# Substitutions in a minibinder against an XRE-family transcriptional regulator

The target was a transcriptional regulator with an XRE-family helix-turn-helix domain, from the Rhizobium/Agrobacterium group. The sequence used may represent a single domain of the protein.

Target sequence: MIYINQYGRLGNMGQAPDCKILTPALCRAARGIVDWTQMELSERAGVSRSTVRDYEGGRHDVHRATAAQLKLALESGGVNFVDLENGKVAVCSNKE

Starting minibinder, 63 residues: MSEIEKKQLRILKTLLGDKEPAKIEFKDNLLIARIYPPDEEKGYVKAYIEVKDNQFMVYVEEQ

This is the structural model for those sequences.
């Protein structure tokens, strides 16, 4: 999906600007929507199950690339992350 | 319980992990839950799980 950025130019929804858009809570919420286990998420994201478990439990920070892998896998499963006012983020199932 | 409400609760359970909800309210296709961490030192999570046109949206606020 394409959006208009603050400069009036088209942006790419699949590679939104680098911000803190994935958190442990959002990861768990998105995984709940797609109804995946932590193992299934790990398999789709190409990361270890222990990485997912520790990230979702808030025990480890993950590298930015790992957070992107998790987010992309979740999006491929049928969710999107929606920016709300004042930097808040929600996750929702895809339309259609 | 409707299939929609069942899925809202499944999403909540996944979001909870091993935490326990303090309060759950349903109103007009919206589930509101307050989730306290076991130690309460970290505050609590407030989750809104809304359904509109068969789409689920989850808002998570940490206090």
């Amino acid at each position: 999906m394409i959006y208009i950025n603050q400069y009036g130019r088209l942006g790419n929804m699949g590679q939104a600007p680098d911000c803190k858009i994935l958190t442990p809570a959002l990861c768990r919420a998105a995984r709940g929507i797609v109804d995946w286990t932590q193992m299934e998420l790990s398999e789709r994201a190409g990361v270890s199950r222990s990485t997912v478990r520790d990230y979702e439990g808030g025990r480890h920070d993950v590298h930015r690339a790992t957070a992107a892998q998790l987010k992309l896998a979740l999006e491929s499963g049928g969710v999107n992350f929606v920016d709300l006012e004042n930097g808040k983020v929600a996750v929702c199932s895809n339309k259609e | 319980m409707s299939e929609i409400e069942k899925k809202q609760l499944r999403i909540l359970k996944t979001l909870l992990g091993d935490k326990e909800p303090a309060k759950i309210e349903f109103k007009d296709n919206l589930l509101i839950a307050r989730i306290y961490p076991p130690d309460e030192e970290k505050g609590y999570v407030k989750a809104y799980i809304e359904v509109k046109d068969n789409q689920f949206m989850v808002y998570v606020e940490e206090q």

The site combined a helical surface, including target R28, A29, R31, G32 and I33, with a strand running from target K88 to S93. The binder's first helix met the helical surface through K7, I11, T14 and L15. Its fourth strand lay alongside the target strand, with backbone hydrogen bonds from binder F56 to target S93 and from binder V58 to target V91.

All structures and binding changes described here were computed, not measured. Each variant was made from and compared with the best design so far, called the parent. Substitutions always refer to the binder.

## F56Y

Predicted affinity for the F56Y variant stayed about the same. Phenylalanine and tyrosine both bonded to target S93 through their backbone, so the added hydroxyl brought no new contact. A salt bridge between binder E61 and target K88 disappeared at no evident cost. The starting design remained the parent.

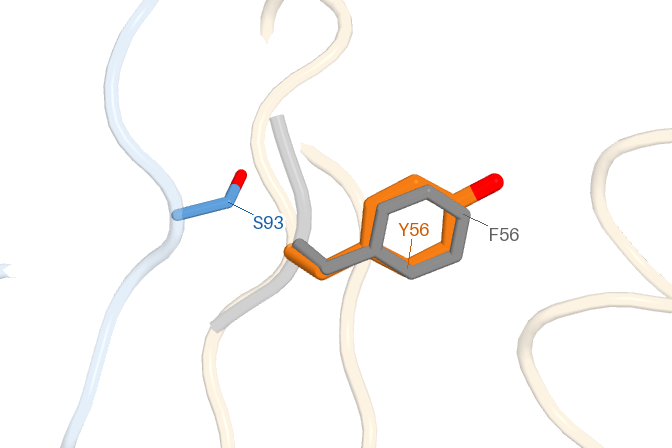
F56Y beside target S93, with the old side chain in gray, the new one in orange and the target in blue. The close-ups each come from a single predicted structure, whose polar contacts are dashed; the description keeps to bonds found in a majority of the models.

## I11E+L15M+F56L

With I11E+L15M+F56L, the binder's predicted hold on the target became far looser, and no reliable binding arrangement emerged. In the parent, I11 had rested against target G32 and I33, and L15 against target A29. Placing a carboxylate on that nonpolar patch was a plausible cause, although its effect could not be separated from those of the other substitutions.

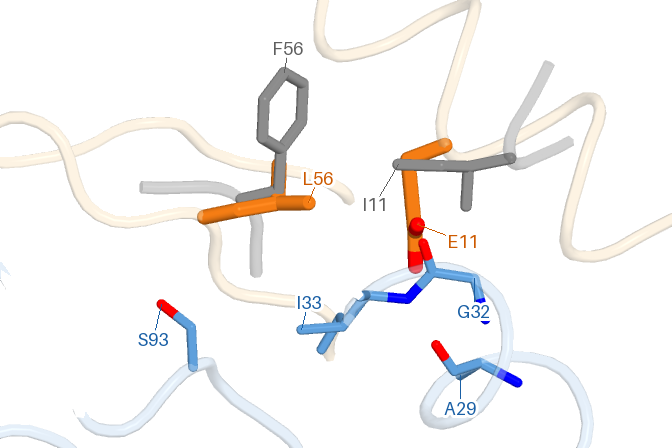
F56L and I11E with target A29, G32, I33 and S93.

## L15K+Q55E+M57D

Modelled binding after L15K+Q55E+M57D was far worse than that of the parent, and the binder could not be placed with confidence. Binder L15 had contacted target A29, Q55 had met target S93 and K95, and M57 had covered target A90 and C92. Two hydrophobic contact residues became charged, which probably made them costly to strip of water.

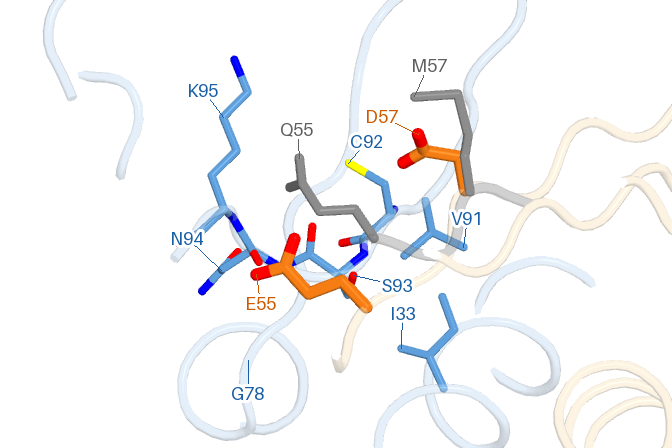
M57D and Q55E laid onto the parent's pose, with target residues including V91, C92, S93 and K95.

## Y59W

The Y59W variant was predicted to engage the target more strongly than the parent did. Tyrosine at this fourth-strand position had touched target L84, whereas tryptophan reached both L84 and A90. The broader indole presumably buried more nonpolar surface. The binder also shifted and lost the salt bridge from its E61 to target K88. This variant became the parent.

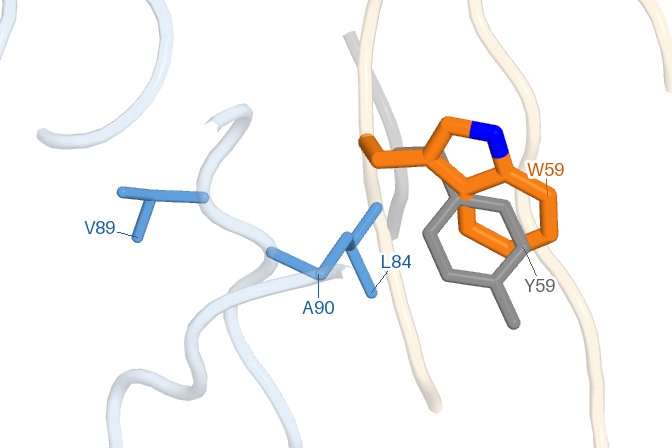
Y59W with target L84, V89 and A90.

## N54E

Computed binding after N54E remained comparable. Both asparagine and glutamate at this loop position only grazed target S93, so the new charge apparently found nothing to pair with or disturb. The substitution was not retained.

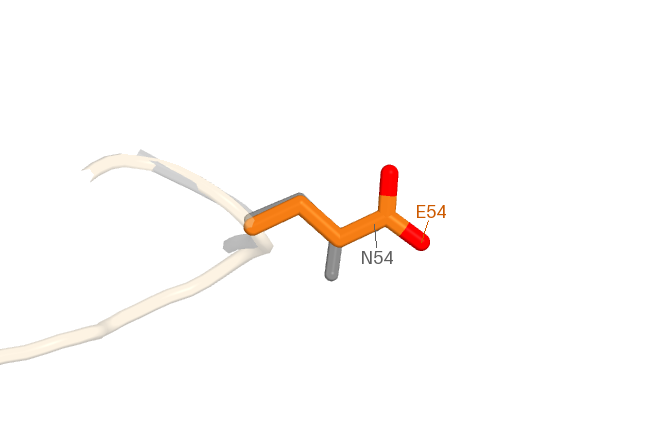
N54E, with no target residue near enough to show.

## F26I

With F26I, predicted binding stayed put. Neither residue at this first-strand position made a lasting contact with the target. Elsewhere, binder V60 gained a contact with target A25 and binder Q55 lost one with target N94. The parent was kept.

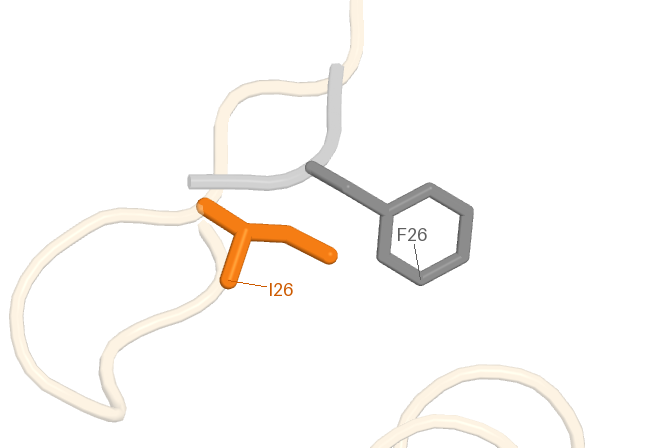
F26I, with no target residue in range.

## V58Y+W59L

Predicted affinity for the V58Y+W59L variant fell sharply, leaving no dependable model of the complex. Binder V58 had joined both halves of the site, its side chain meeting target A29 and I33 while its backbone paired with target V91. Tyrosine may have been too large for that junction, and leucine at position 59 offered less surface to target L84 and A90. Either substitution could have contributed.

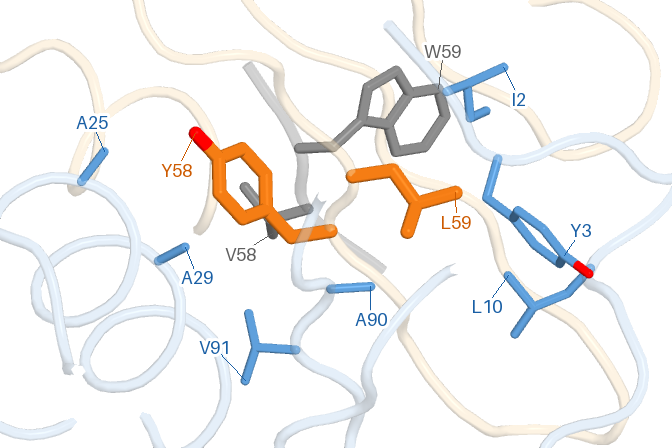
V58Y and W59L with target residues including A25, A29, A90 and V91.

## M57I+E62P

The effect of M57I+E62P was a tighter predicted hold. Binder M57 had touched target A90 and C92, while isoleucine kept only C92. Position 62 made no steady contact before or after, but its neighbours gained some: binder V60 met target A25, and binder Q63 lay against target K88 and hydrogen-bonded to the backbone of target V89.

Beta-branched isoleucine suits a strand, and proline restricts the backbone, so either might have helped to position this end of the binder. Both were carried forward in the new parent.

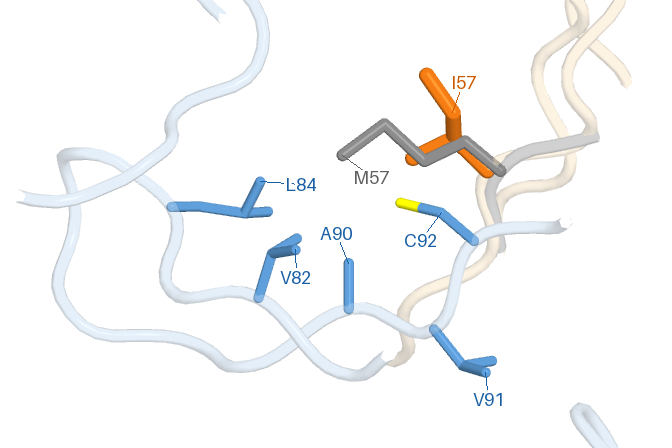
M57I with target V82, L84, A90, V91 and C92.

## K52N+I57P+V58F

After K52N+I57P+V58F, predicted binding was far worse than the parent's, and the binder's placement became uncertain. Binder K52 had made no steady contact, but I57 and V58 lay in the middle of the paired strand. Proline lacks an amide hydrogen and tends to distort strands, while phenylalanine may have crowded target A29 and I33. The individual costs were not resolved.

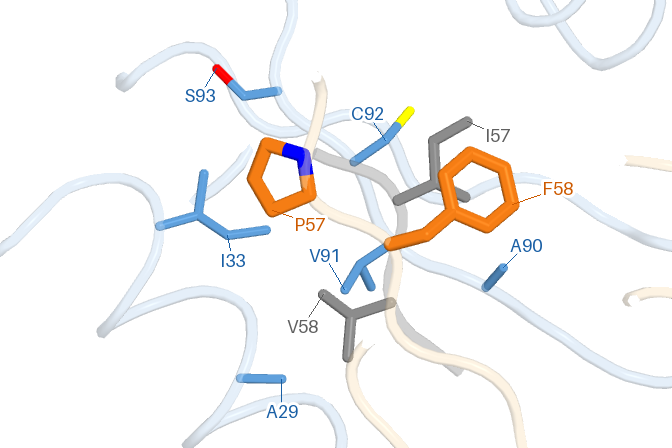
I57P and V58F with target A29, I33 and A90 through S93.

## Y44F+Q55R+F56Y

In the model, the Y44F+Q55R+F56Y variant engaged the target more strongly than the parent did. Binder F44 brushed target A25 and R28, where tyrosine had made no steady contact, and the backbone of nearby binder K42 gained a hydrogen bond to target R28. Binder R55 preserved the glutamine's hydrogen bond to the target S93 backbone and its contact with target K95, while Y56 kept the strand pairing.

F56Y alone had been neutral in the starting design, which suggested a role for the other two substitutions or for the combination. All three passed into the new parent.

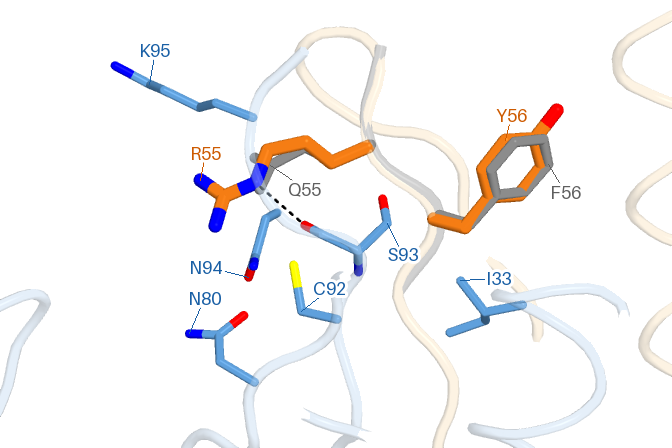
Q55R and F56Y with target I33, N80 and C92 through K95.

## R34D+K42P+N54G

Predicted binding deteriorated after R34D+K42P+N54G. Binder P42 touched target P24, replacing the lysine's backbone hydrogen bond to target R28. Binder position 34 stayed out of contact, and G54 only skimmed target S93. Farther away, binder Q63 lost its contacts with target K88 and V89, which may have accounted for part of the decline. The variant was dropped.

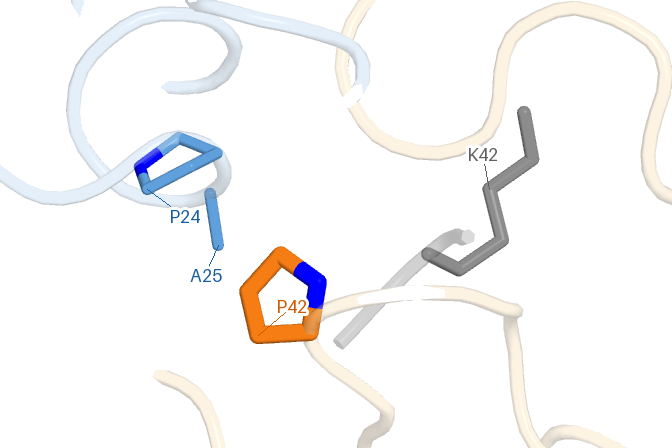
K42P near target P24 and A25, with the parent laid onto the new pose.

## F26I+V45T+N54G

For F26I+V45T+N54G, computed binding held level. Binder positions 26 and 45, in the first and third strands, had no lasting target contact with either side chain, and G54 made only a glancing approach to target S93. The interface was essentially unaltered, and the parent stood.

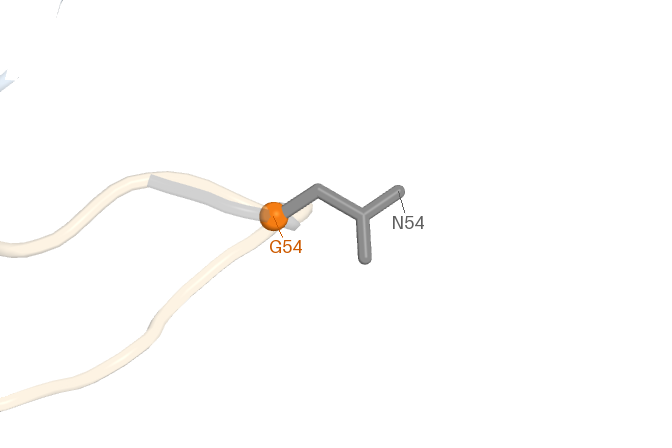
N54G, with no target residue close enough to draw.

## K13R

Predicted affinity for the K13R variant was about unchanged. Although position 13 belonged to the binder's contact helix, neither lysine nor arginine engaged the target steadily. The salt bridge from binder E61 to target K88 returned without evident benefit, and K13R was not kept.

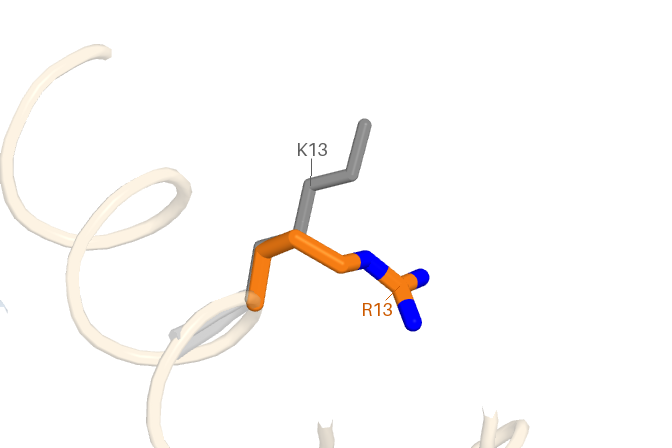
K13R, with no target residue nearby to show.

## V45T+N54G

V45T+N54G left the predicted hold neither tighter nor looser. Binder T45 stayed off the target, and G54 scarcely reached target S93. Binder F44 settled against target A25 and binder E61 paired with target K88, while binder K42 lost its bond to target R28. These peripheral exchanges gave no net advantage over the parent.

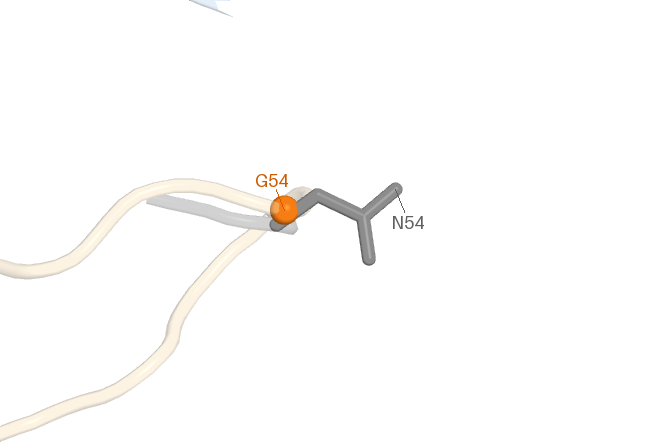
N54G, without any target residue in drawing range.

## Q63W

Modelled binding after Q63W was worse than that of the parent. The terminal glutamine had lain against target K88 and V89 and hydrogen-bonded to the V89 backbone. Tryptophan kept none of these contacts, and a new one between binder F44 and target A25 did not compensate. A slender polar residue seemed better suited than a bulky ring to this stretch of target backbone.

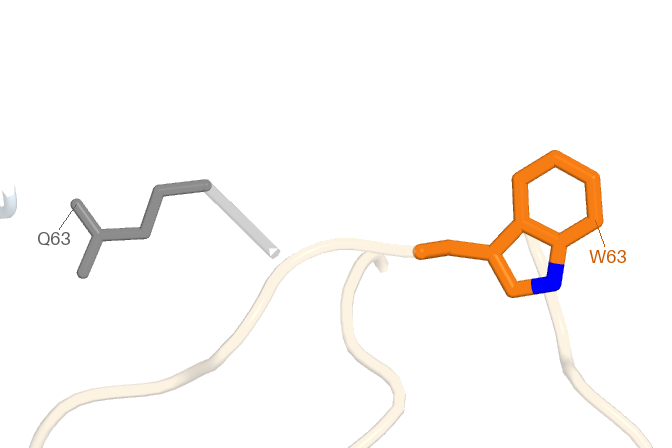
Q63W with the parent laid onto the new pose and no target residue close enough to show.

## F44L+R55K+E61D

The F44L+R55K+E61D variant was expected to engage the target less strongly than the parent. Binder L44 lost the light touch on target A25 and R28. Binder K55 met target C92 and N94, giving up the arginine's hydrogen bond to target S93 and contact with K95, while binder D61 formed a salt bridge with target K88.

The binder also shifted, rearranging its contacts around target R28 and R31. Thus substitutions that conserved charge did not conserve geometry, although no single one could be blamed.

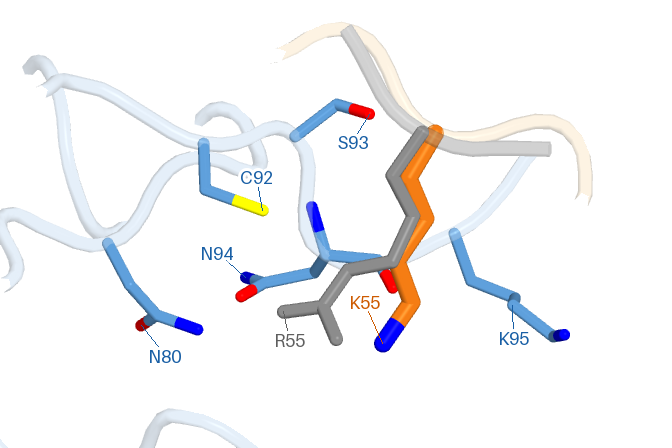
R55K with target N80 and C92 through K95.

## V45T

Predicted binding after V45T alone remained comparable. Threonine resembles valine in shape, and neither held a target contact. Binder E61 again gained its salt bridge to target K88 as binder K42 lost its bond to target R28. The parent was retained.

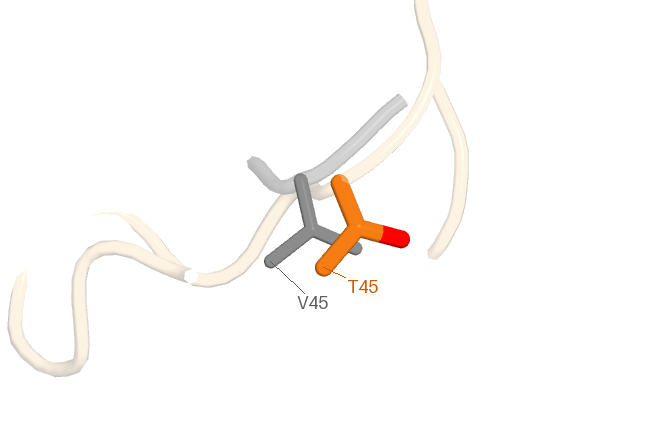
V45T, with no target residue near enough to include.

## L15Y

With L15Y, computed binding went down steeply. Like leucine, tyrosine at this first-helix position lay against target A25 and A29 and bonded through its backbone to target R28. The other differences, at binder E61 and K42, matched those of the neutral V45T variant, so the contacts did not explain the loss. Possibly the rigid ring fitted poorly against the two alanines, or its hydroxyl was buried without a partner.

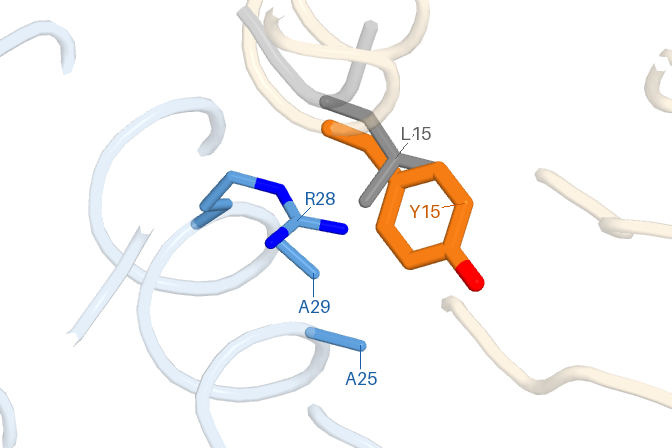
L15Y with target A25, R28 and A29.

## K7I+I57S+Q63V

Predicted affinity for the K7I+I57S+Q63V variant went down. Binder I7 lost the lysine's packing and hydrogen bond with target I33. Binder S57 only brushed target V91 and C92, where isoleucine had rested on C92, and V63 lost the glutamine's contacts with target K88 and V89. New hydrogen bonds from binder R10 and T14 to the target backbone did not make up the difference. Each substitution removed contacts, so all three may have contributed.

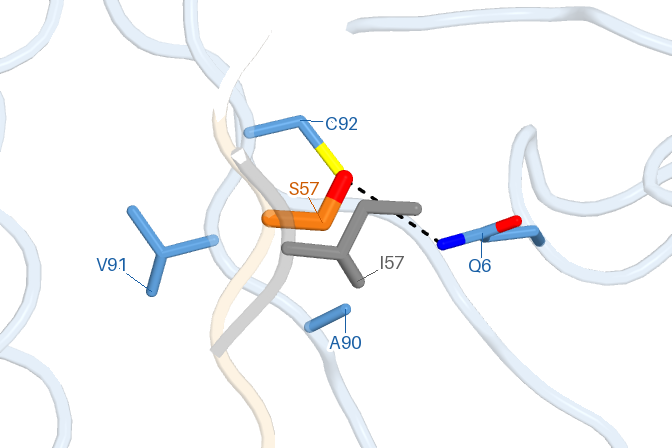
I57S with target Q6, A90, V91 and C92.

## The resulting design

The best design was the Y44F+Q55R+F56Y variant, which also inherited Y59W and M57I+E62P. It was predicted to bind far better than the starting design, and its interface was modelled with confidence.

Final sequence: MSEIEKKQLRILKTLLGDKEPAKIEFKDNLLIARIYPPDEEKGFVKAYIEVKDNRYIVWVEPQ

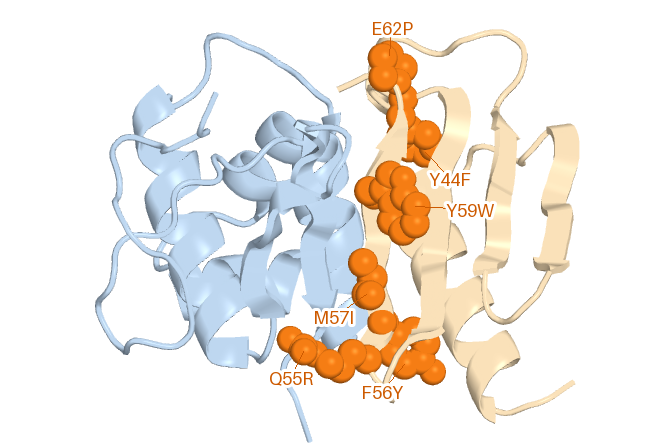
The final complex, with the target in pale blue, the binder in pale orange and side chains that differ from the start as orange spheres.

## What this target wants from a binder

The predictions favored a binder that covered the target's helical patch while pairing with its strand at V91 and S93. On the binder's helix, this meant aliphatic I11 and L15 against target A25, A29, G32 and I33, supported by a small T14 and a hydrogen-bonding K7. On the binder's strand, it meant an aromatic residue at 56, a strand-forming hydrophobic residue at 57, compact valine at 58 and a broad tryptophan at 59, the only gain traced to a single substitution. At either end, polar binder R55 and Q63 supplied hydrogen bonds to the target backbone.

The predictions disfavored tyrosine at binder position 15 and tryptophan at 63. On the less direct evidence of combined substitutions, they also argued against charges at 11, 15 or 57, proline or serine at 57, and aromatic rings at 58. The substitutions tried at binder positions 13, 26, 45 and 54 offered no predicted gain, and the salt bridge to target K88 came and went without tracking predicted affinity.